Tuning a nanobody against a Peniophora lipid transfer protein

A lone phenylalanine, the only aromatic residue of the binding site, sits on a strand near the end of the target, a phosphatidylglycerol/phosphatidylinositol transfer protein from an unclassified Peniophora. The site also holds isoleucines, acidic side chains and serine-rich loops.

Target sequence: MKFFAVLTSLVAVATAQSVTFTTPRSGGTLSRGSPTTITIQRPTTSTTVQSVSIVLSLDACTGSTCPNPSSALGTILFAGPFNPTGSPPSQSFNVTIPATFPSGEAEILATHFSLTGTGPTASTEIDGEIIFVR

Starting nanobody sequence: QVQLVESGGGLVQAGGSLRLSCAASGITSPIRTMAWYRQDPGKQRALVARIFDTGLIDYDDSVKGRFTISRDNAKNTVHLQMNSLKPEDTAVYYCNAKLKGQADFYWGQGTQVTVSS

Computed backbone of the complex, before any changes:
């Protein structure tokens, strides 16, 4: 009989996830022409992160086909410092979608520039989600 | 790299059923949206059905009541149950996914569905 417990060290690689939208939710609706709140969360990680700036943008989809963000970011809703606070760190932005923006399906995008680690290393990341503009 | 692989296409008689499956591999973050698109020759891809991570589902009007989209998050798969198939459902069907915290959409290679009368 026996036996050996093989102690497998499971190194949980904490996948440092990108910034994400908490508002709006995926598939949500945003109105044009009046202020709306966008909330961006930075995940808690073991790596030191210094957020420097963020760009919030909105790109219209053709029918239900949305362009890849790597080729186009669309209309800029906000560009400036990103100073998230709290646990997990987050920041809310009041933005106004231009009244001339087409109604229908769009991709809302957050482009985050940060410095990570002890080096520190420059990092740029994009999160996006599908929303509906009315 | 994320890859999407479709299966379950083929030839079926009108009134019949097919179940399409799409398996995602290389997943490094949660999947926000999974969808099925169709493409007719010379046309742009058109949405057939989409399921969000919030549980919202979006169907093209032409398939409502006949097609059912579902996802299995444990296996990173999406399925399209296609019932009461019609000759006009004949197309190449593509799987599409959007991941949380990643920039671009991912596409599968497509699977042919052919409905004969």
């Amino acid at each position: 009989m026996k036996f050996f417990a093989v102690l497998t060290s499971l190194v949980a690689v904490a996948t440092a996830q990108s910034v994400t939208f908490t508002t709006p939710r995926s598939g949500g609706t945003l109105s044009r022409g009046s202020p709306t709140t966008i909330t961006i969360q930075r995940p808690t990680t073991s790596t030191t992160v210094q957020s420097v700036s963020i760009v919030l943008s909105l790109d219209a989809c053709t029918g239900s086909t949305c362009p890849n963000p790597s080729s186009a970011l669309g209309t800029i809703l906000f560009a400036g410092p990103f100073n998230p606070t709290g646990s997990p760190p987050s920041q809310s932005f009041n933005v106004t979608i231009p009244a001339t923006f087409p109604s229908g399906e769009a991709e809302i995008l957050a482009t985050h520039f940060s410095l990570t680690g002890t080096g520190p290393t420059a990092s740029t990341e994009i999160d996006g989600e599908i929303i509906f503009v009315r | 790299q994320v890859q999407l692989v479709e299966s379950g296409g083929g030839l079926v008689q009108a009134g019949g059923s097919l179940r399409l499956s799409c398996a995602a591999s290389g997943i490094t973050s949660p999947i926000r949206t999974m969808a099925w698109y169709r493409q007719d020759p010379g046309k742009q891809r058109a949405l057939v059905a989409r399921i969000f991570d919030t549980g919202l589902i979006d169907y093209d009007d032409s398939v409502k009541g006949r097609f059912t989209i579902s996802r299995d998050n444990a296996k990173n798969t999406v399925h399209l149950q296609m019932n009461s198939l019609k000759p006009e459902d004949t197309a190449v069907y593509y799987c599409n996914a959007k991941l949380k915290g990643q920039a671009d959409f991912y596409w599968g290679q497509g699977t042919q569905v052919t409905v004969s009368s």

All structures and outcomes here were computed, and none was checked by experiment. Numbering runs sequentially along each chain and follows no antibody scheme.

At the start, the binder's R32 in CDR1 formed salt bridges with target D127 and E129, R50 in CDR2 with target E105, and K98 in CDR3 with target E107. The binder's F52 lay against target S26, G27, I130 and that phenylalanine, F132. Each step was made from, and compared with, the best design so far.

For the K100R and F105P variant, both in CDR3, binding was expected to be stronger than the starting design's. R100 rested on target T20 as the lysine had. F105 had touched target C66, E107 and I130 and made a backbone hydrogen bond to N68, whereas proline only grazed N68. The binder's R32 gained a hydrogen bond to target T20. Proline may have stiffened the loop, but neither mutation could be credited alone. Both were carried forward.

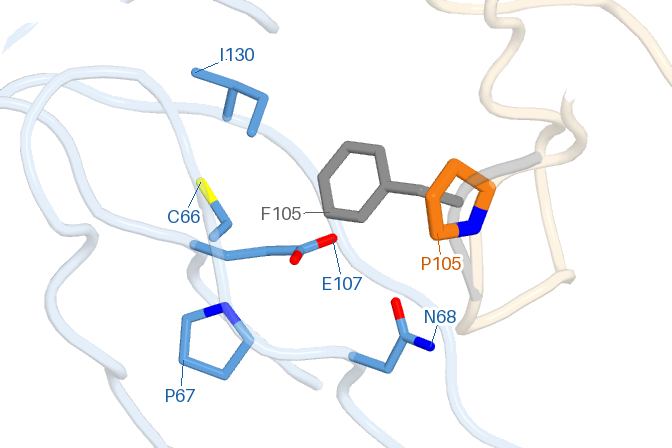
F105P beside target C66, N68, E107 and I130, with the old side chain gray, the new one orange and target residues blue. Each close-up shows one of several predicted models, with close polar atoms joined by dashes; the description keeps to bonds found in a majority of the models.

Once T28Y in CDR1 and R50L in CDR2 were introduced, the nanobody was predicted to bind far more loosely. T28 had touched target A14, and R50 had paired with target E105. The variant could not be placed reliably. Leucine cannot form a salt bridge, a plausible cause, though the bulky tyrosine may have contributed.

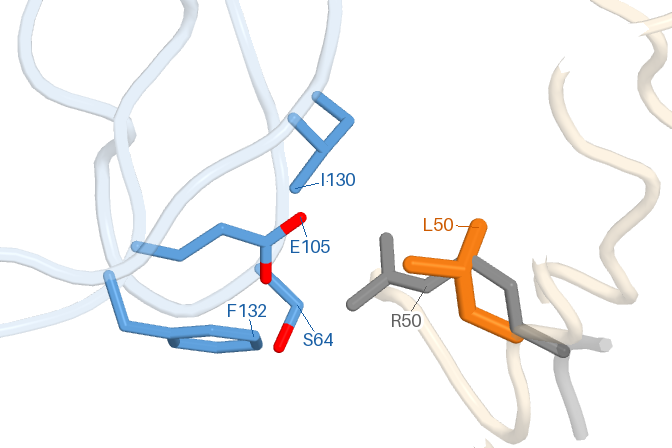
R50L with target S64, E105, I130 and F132.

When it came to Q102M and A103P in CDR3, modelled binding stayed about where it was. Position 102 remained at the fringe of target I126, and proline leaned on I126 as alanine had. The binder's R100 gained a hydrogen bond to the backbone of target S18 without evident benefit, and the pair was not kept.

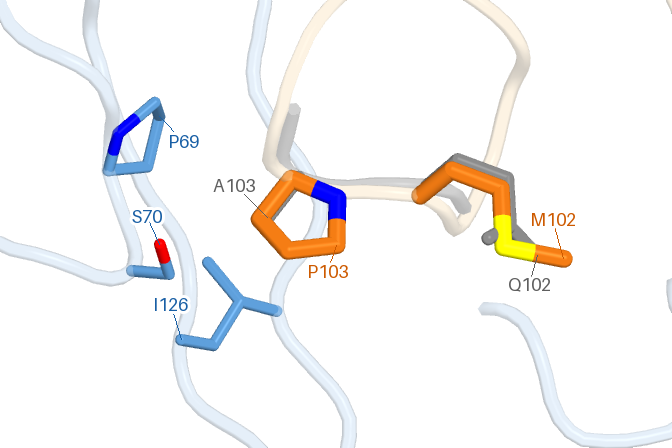
Q102M and A103P with target P69, S70 and I126.

According to the model, L56Y in CDR2 and D104E in CDR3 likely diminished binding greatly. Position 56 moved from target G27 to F132. The longer glutamate hydrogen bonded to target N68 and S70 but lacked aspartate's bond to the S70 backbone, and the binder's framework R45 lost its backbone bond to target T65. The larger side chains may have shifted the fit.

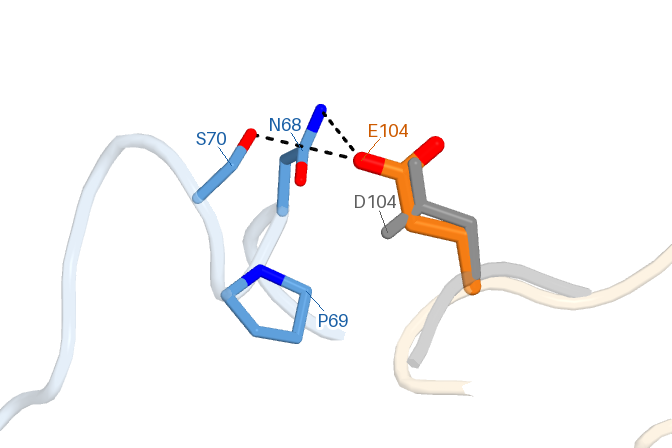
D104E with target N68, P69 and S70, the old binder laid onto the new pose.

In the next step, T28F and S29I in CDR1 lowered predicted binding. Isoleucine reached target T15 where serine had no steady partner, but phenylalanine gave up threonine's contact with target A14. The binder's R32 also lost its hydrogen bond to the backbone of target G128. The added hydrophobic bulk apparently found little to bury itself against.

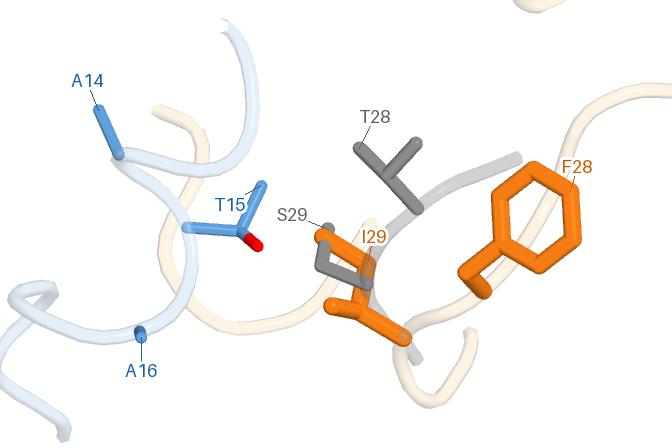
T28F and S29I with target A14, T15 and A16.

The G101S and D104N variant, altered in CDR3, was computed to bind worse. Serine kept glycine's backbone hydrogen bond to target D127 but traded the one to S18 for a bond to the V19 backbone. Asparagine lost aspartate's hydrogen bonds to target S70 and merely brushed N68 and P69, which may have loosened the loop's hold on that helix.

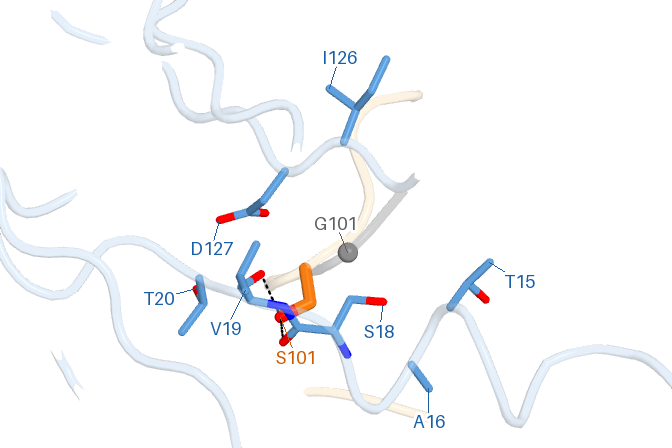
G101S with target S18, V19, T20 and D127.

For K98T with G101Y, also in CDR3, binding was expected to be weaker than that of the best design so far. Tyrosine spread over target T15, S18, V19, T20 and P43 but lost the backbone bond to S18. Threonine, short and neutral, gave up the salt bridge to target E107. The new packing seemingly did not repay these polar losses.

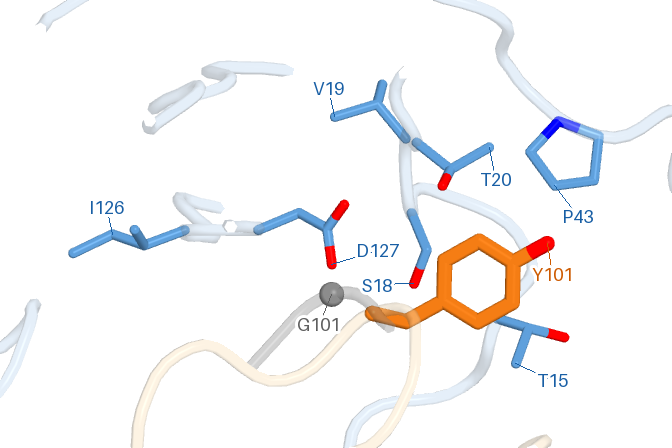
G101Y with target T15, S18, V19, T20 and P43.

With S29N in CDR1 and T54I in CDR2 in place, the nanobody was predicted to bind more loosely. Asparagine came just within reach of target A16, while position 54 went from skimming target R25 and S26 to skimming S26 alone. These faint contacts did not explain the result.

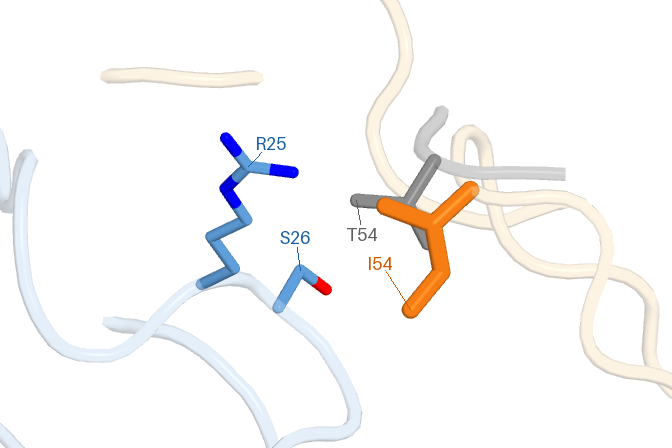
T54I with target R25 and S26.

As for F52Y and T54H in CDR2, modelled binding got much worse. F52 had lain on target S26, G27 and I130, with T54 at the edge of that patch, and the variant had no dependable pose. The extra hydroxyl or the histidine ring may have crowded the spot.

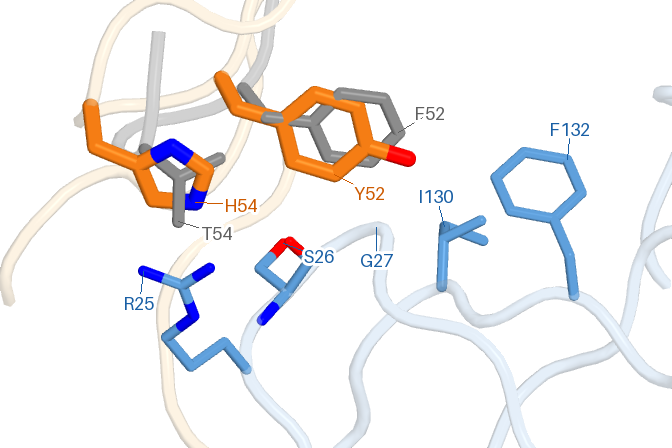
F52Y and T54H with target R25, S26, G27, I130 and F132, the variant laid onto the earlier design's pose.

The model suggested that T28N in CDR1 and D53P in CDR2 had little effect on binding. Position 28 left target A14 for a slight contact with T15, and proline sat closer against target S26 than aspartate had. The binder's R32 lost its links to target T20, D127 and G128, so these were perhaps dispensable or offset. Neither mutation was kept.

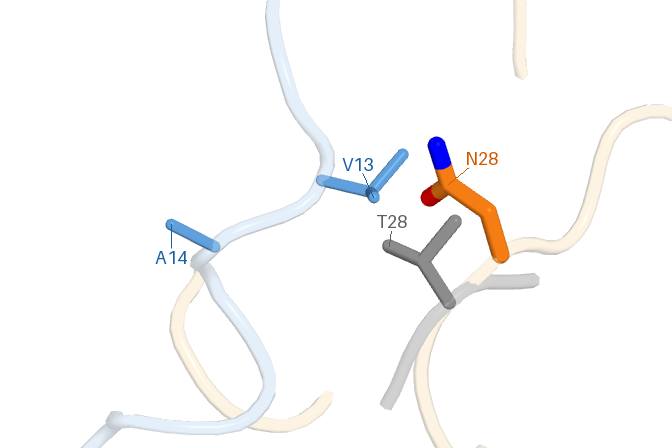
T28N with target V13 and A14.

Next, L99K and R100I in CDR3 lowered computed binding. Position 99 still hardly reached target D127, isoleucine met target T20 as arginine had, and the binder's R32 gained contact with target S26. The contacts offered no clear cause.

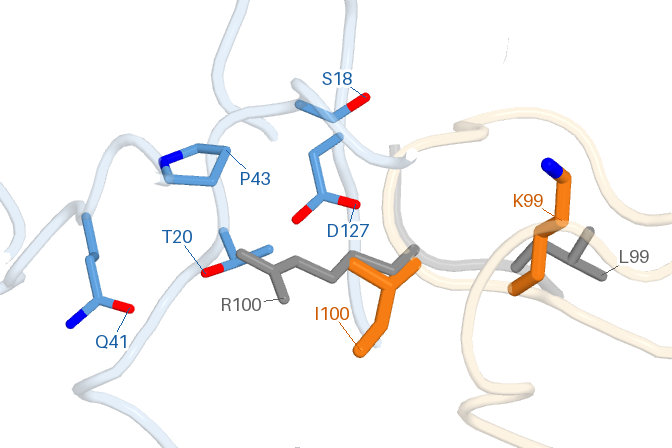
L99K and R100I with target S18, T20 and D127.

The variant with F52M in CDR2 and R100K in CDR3 bound worse in the prediction. Both new side chains kept their predecessors' partners, and the binder's D53 and T54 gained hydrogen bonds to target S26, while its R32 lost the bond to target T20. Flexible methionine may have fitted less snugly than a flat ring, or undoing K100R may have carried the cost.

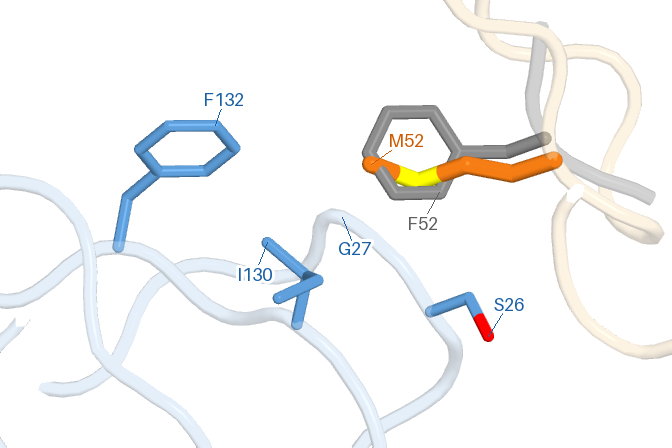
F52M with target S26, G27, I130 and F132.

For F52L and R100S, at the same positions, binding was expected to be weaker than that of the best design so far. Leucine touched target S26 but no longer G27 or I130, suggesting it was too small for the patch. Serine exchanged packing on target T20 for a hydrogen bond to S18. As in the previous step, the binder's R32 lost its bond to T20, and easing the like-charge approach of binder D58 to target E105 brought no rescue.

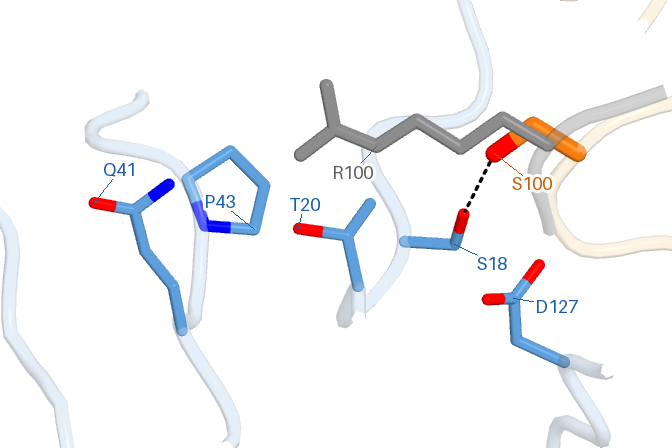
R100S with target S18, T20 and D127.

Once F52R in CDR2 and G101K in CDR3 were made, the nanobody was predicted to bind far more loosely. No trustworthy pose emerged. Long, charged side chains were probably hard to accommodate where the ring had covered target I130 and where glycine's backbone had bonded to target S18 and D127.

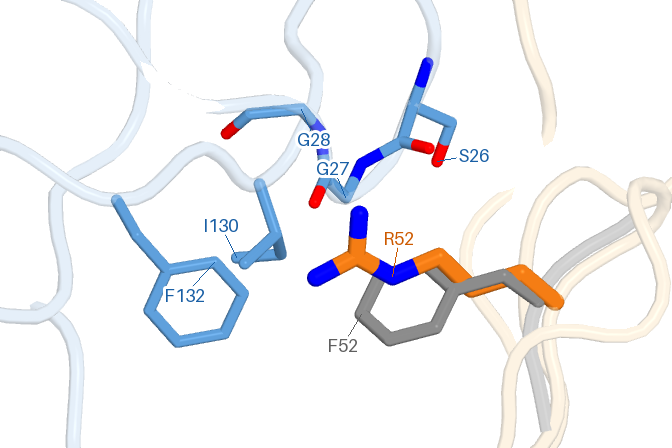
F52R with target S26, G27, I130 and F132, the variant laid onto the earlier design's pose.

When it came to S29D in CDR1 and R100M in CDR3, computed binding stayed roughly level. Aspartate found a hydrogen bond to the backbone of target Q17, methionine kept the contact with target T20, and the binder's R32 lost its bond to T20 while gaining contact with target S26. A long, unbranched side chain may matter more than charge at position 100. The pair was set aside.

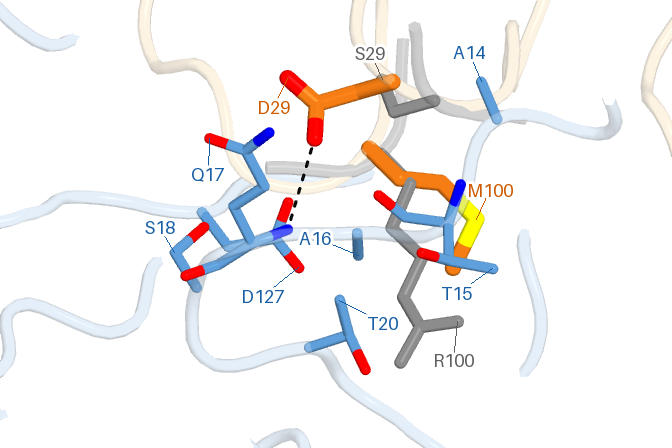
S29D and R100M with target Q17, S18 and T20.

By the model's account, R32H in CDR1 and L99I in CDR3 likely enhanced binding. Histidine gave up arginine's salt bridges and its bonds to target T20 and G128, instead hydrogen bonding to D127 and lying against D127 and E129. Isoleucine, like leucine, scarcely met D127. The binder's S29 and R100 gained hydrogen bonds to the backbones of target A16 and S18 respectively, while its R45 lost the bond to target T65. The loops may have settled better, though either mutation could have been responsible. Both were carried forward.

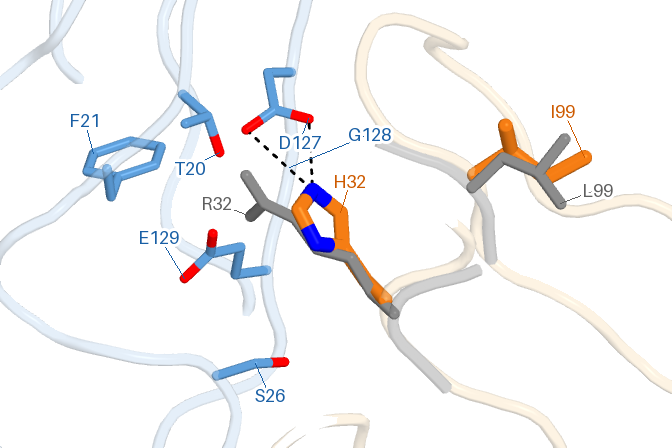
R32H and L99I with target T20, D127, G128 and E129.

On that background, T54Q in CDR2 and G101E in CDR3 sharply lowered predicted binding. The nanobody took a different pose, with position 54 moving from target R25 to S26. Glutamate lost glycine's backbone bonds to target S18 and D127 and only grazed P43. Its bulk, and perhaps repulsion from D127, may have displaced the loop.

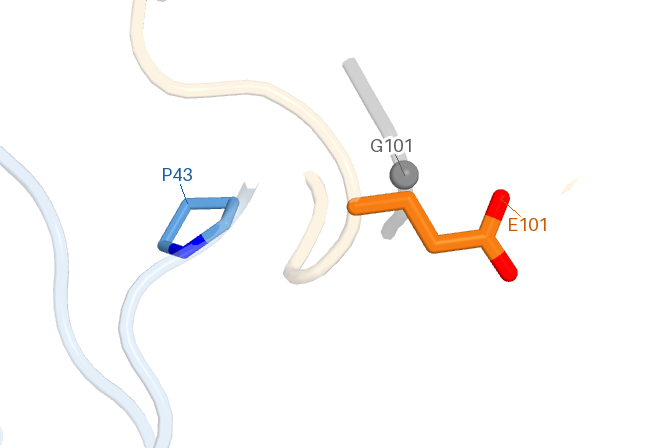
G101E with target P43, the old binder laid onto the new pose.

The best design overall carried R32H, L99I, K100R and F105P. It was predicted to bind far better than the start, with a confidently modelled interface.

Final sequence: QVQLVESGGGLVQAGGSLRLSCAASGITSPIHTMAWYRQDPGKQRALVARIFDTGLIDYDDSVKGRFTISRDNAKNTVHLQMNSLKPEDTAVYYCNAKIRGQADPYWGQGTQVTVSS

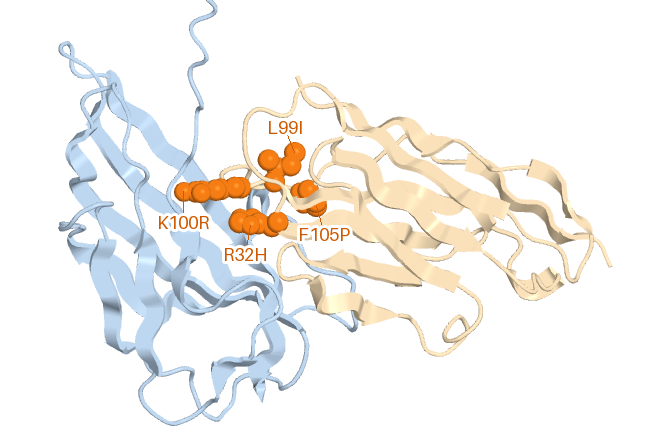
The whole final complex, with the target pale blue, the binder pale orange and the side chains that differ from the start as orange spheres.

Because mutations always came in pairs, lessons about single positions are inferences. The predictions favored a binder that meets target E105 and E107 with positive side chains, R50 and K98, and covers target S26, G27, I130 and F132 with phenylalanine at 52. In CDR3 they favored a long side chain at 100 against target T20, glycine at 101 for backbone bonds to target S18 and D127, and aspartate at 104 for target S70. Histidine at 32, together with isoleucine at 99, suited target D127 and E129 without salt bridges, and position 105 did not need an aromatic ring. The predictions disfavored every variant that replaced the binder's F52, G101 or D104, removed the charge of R50 or K98, or enlarged T54.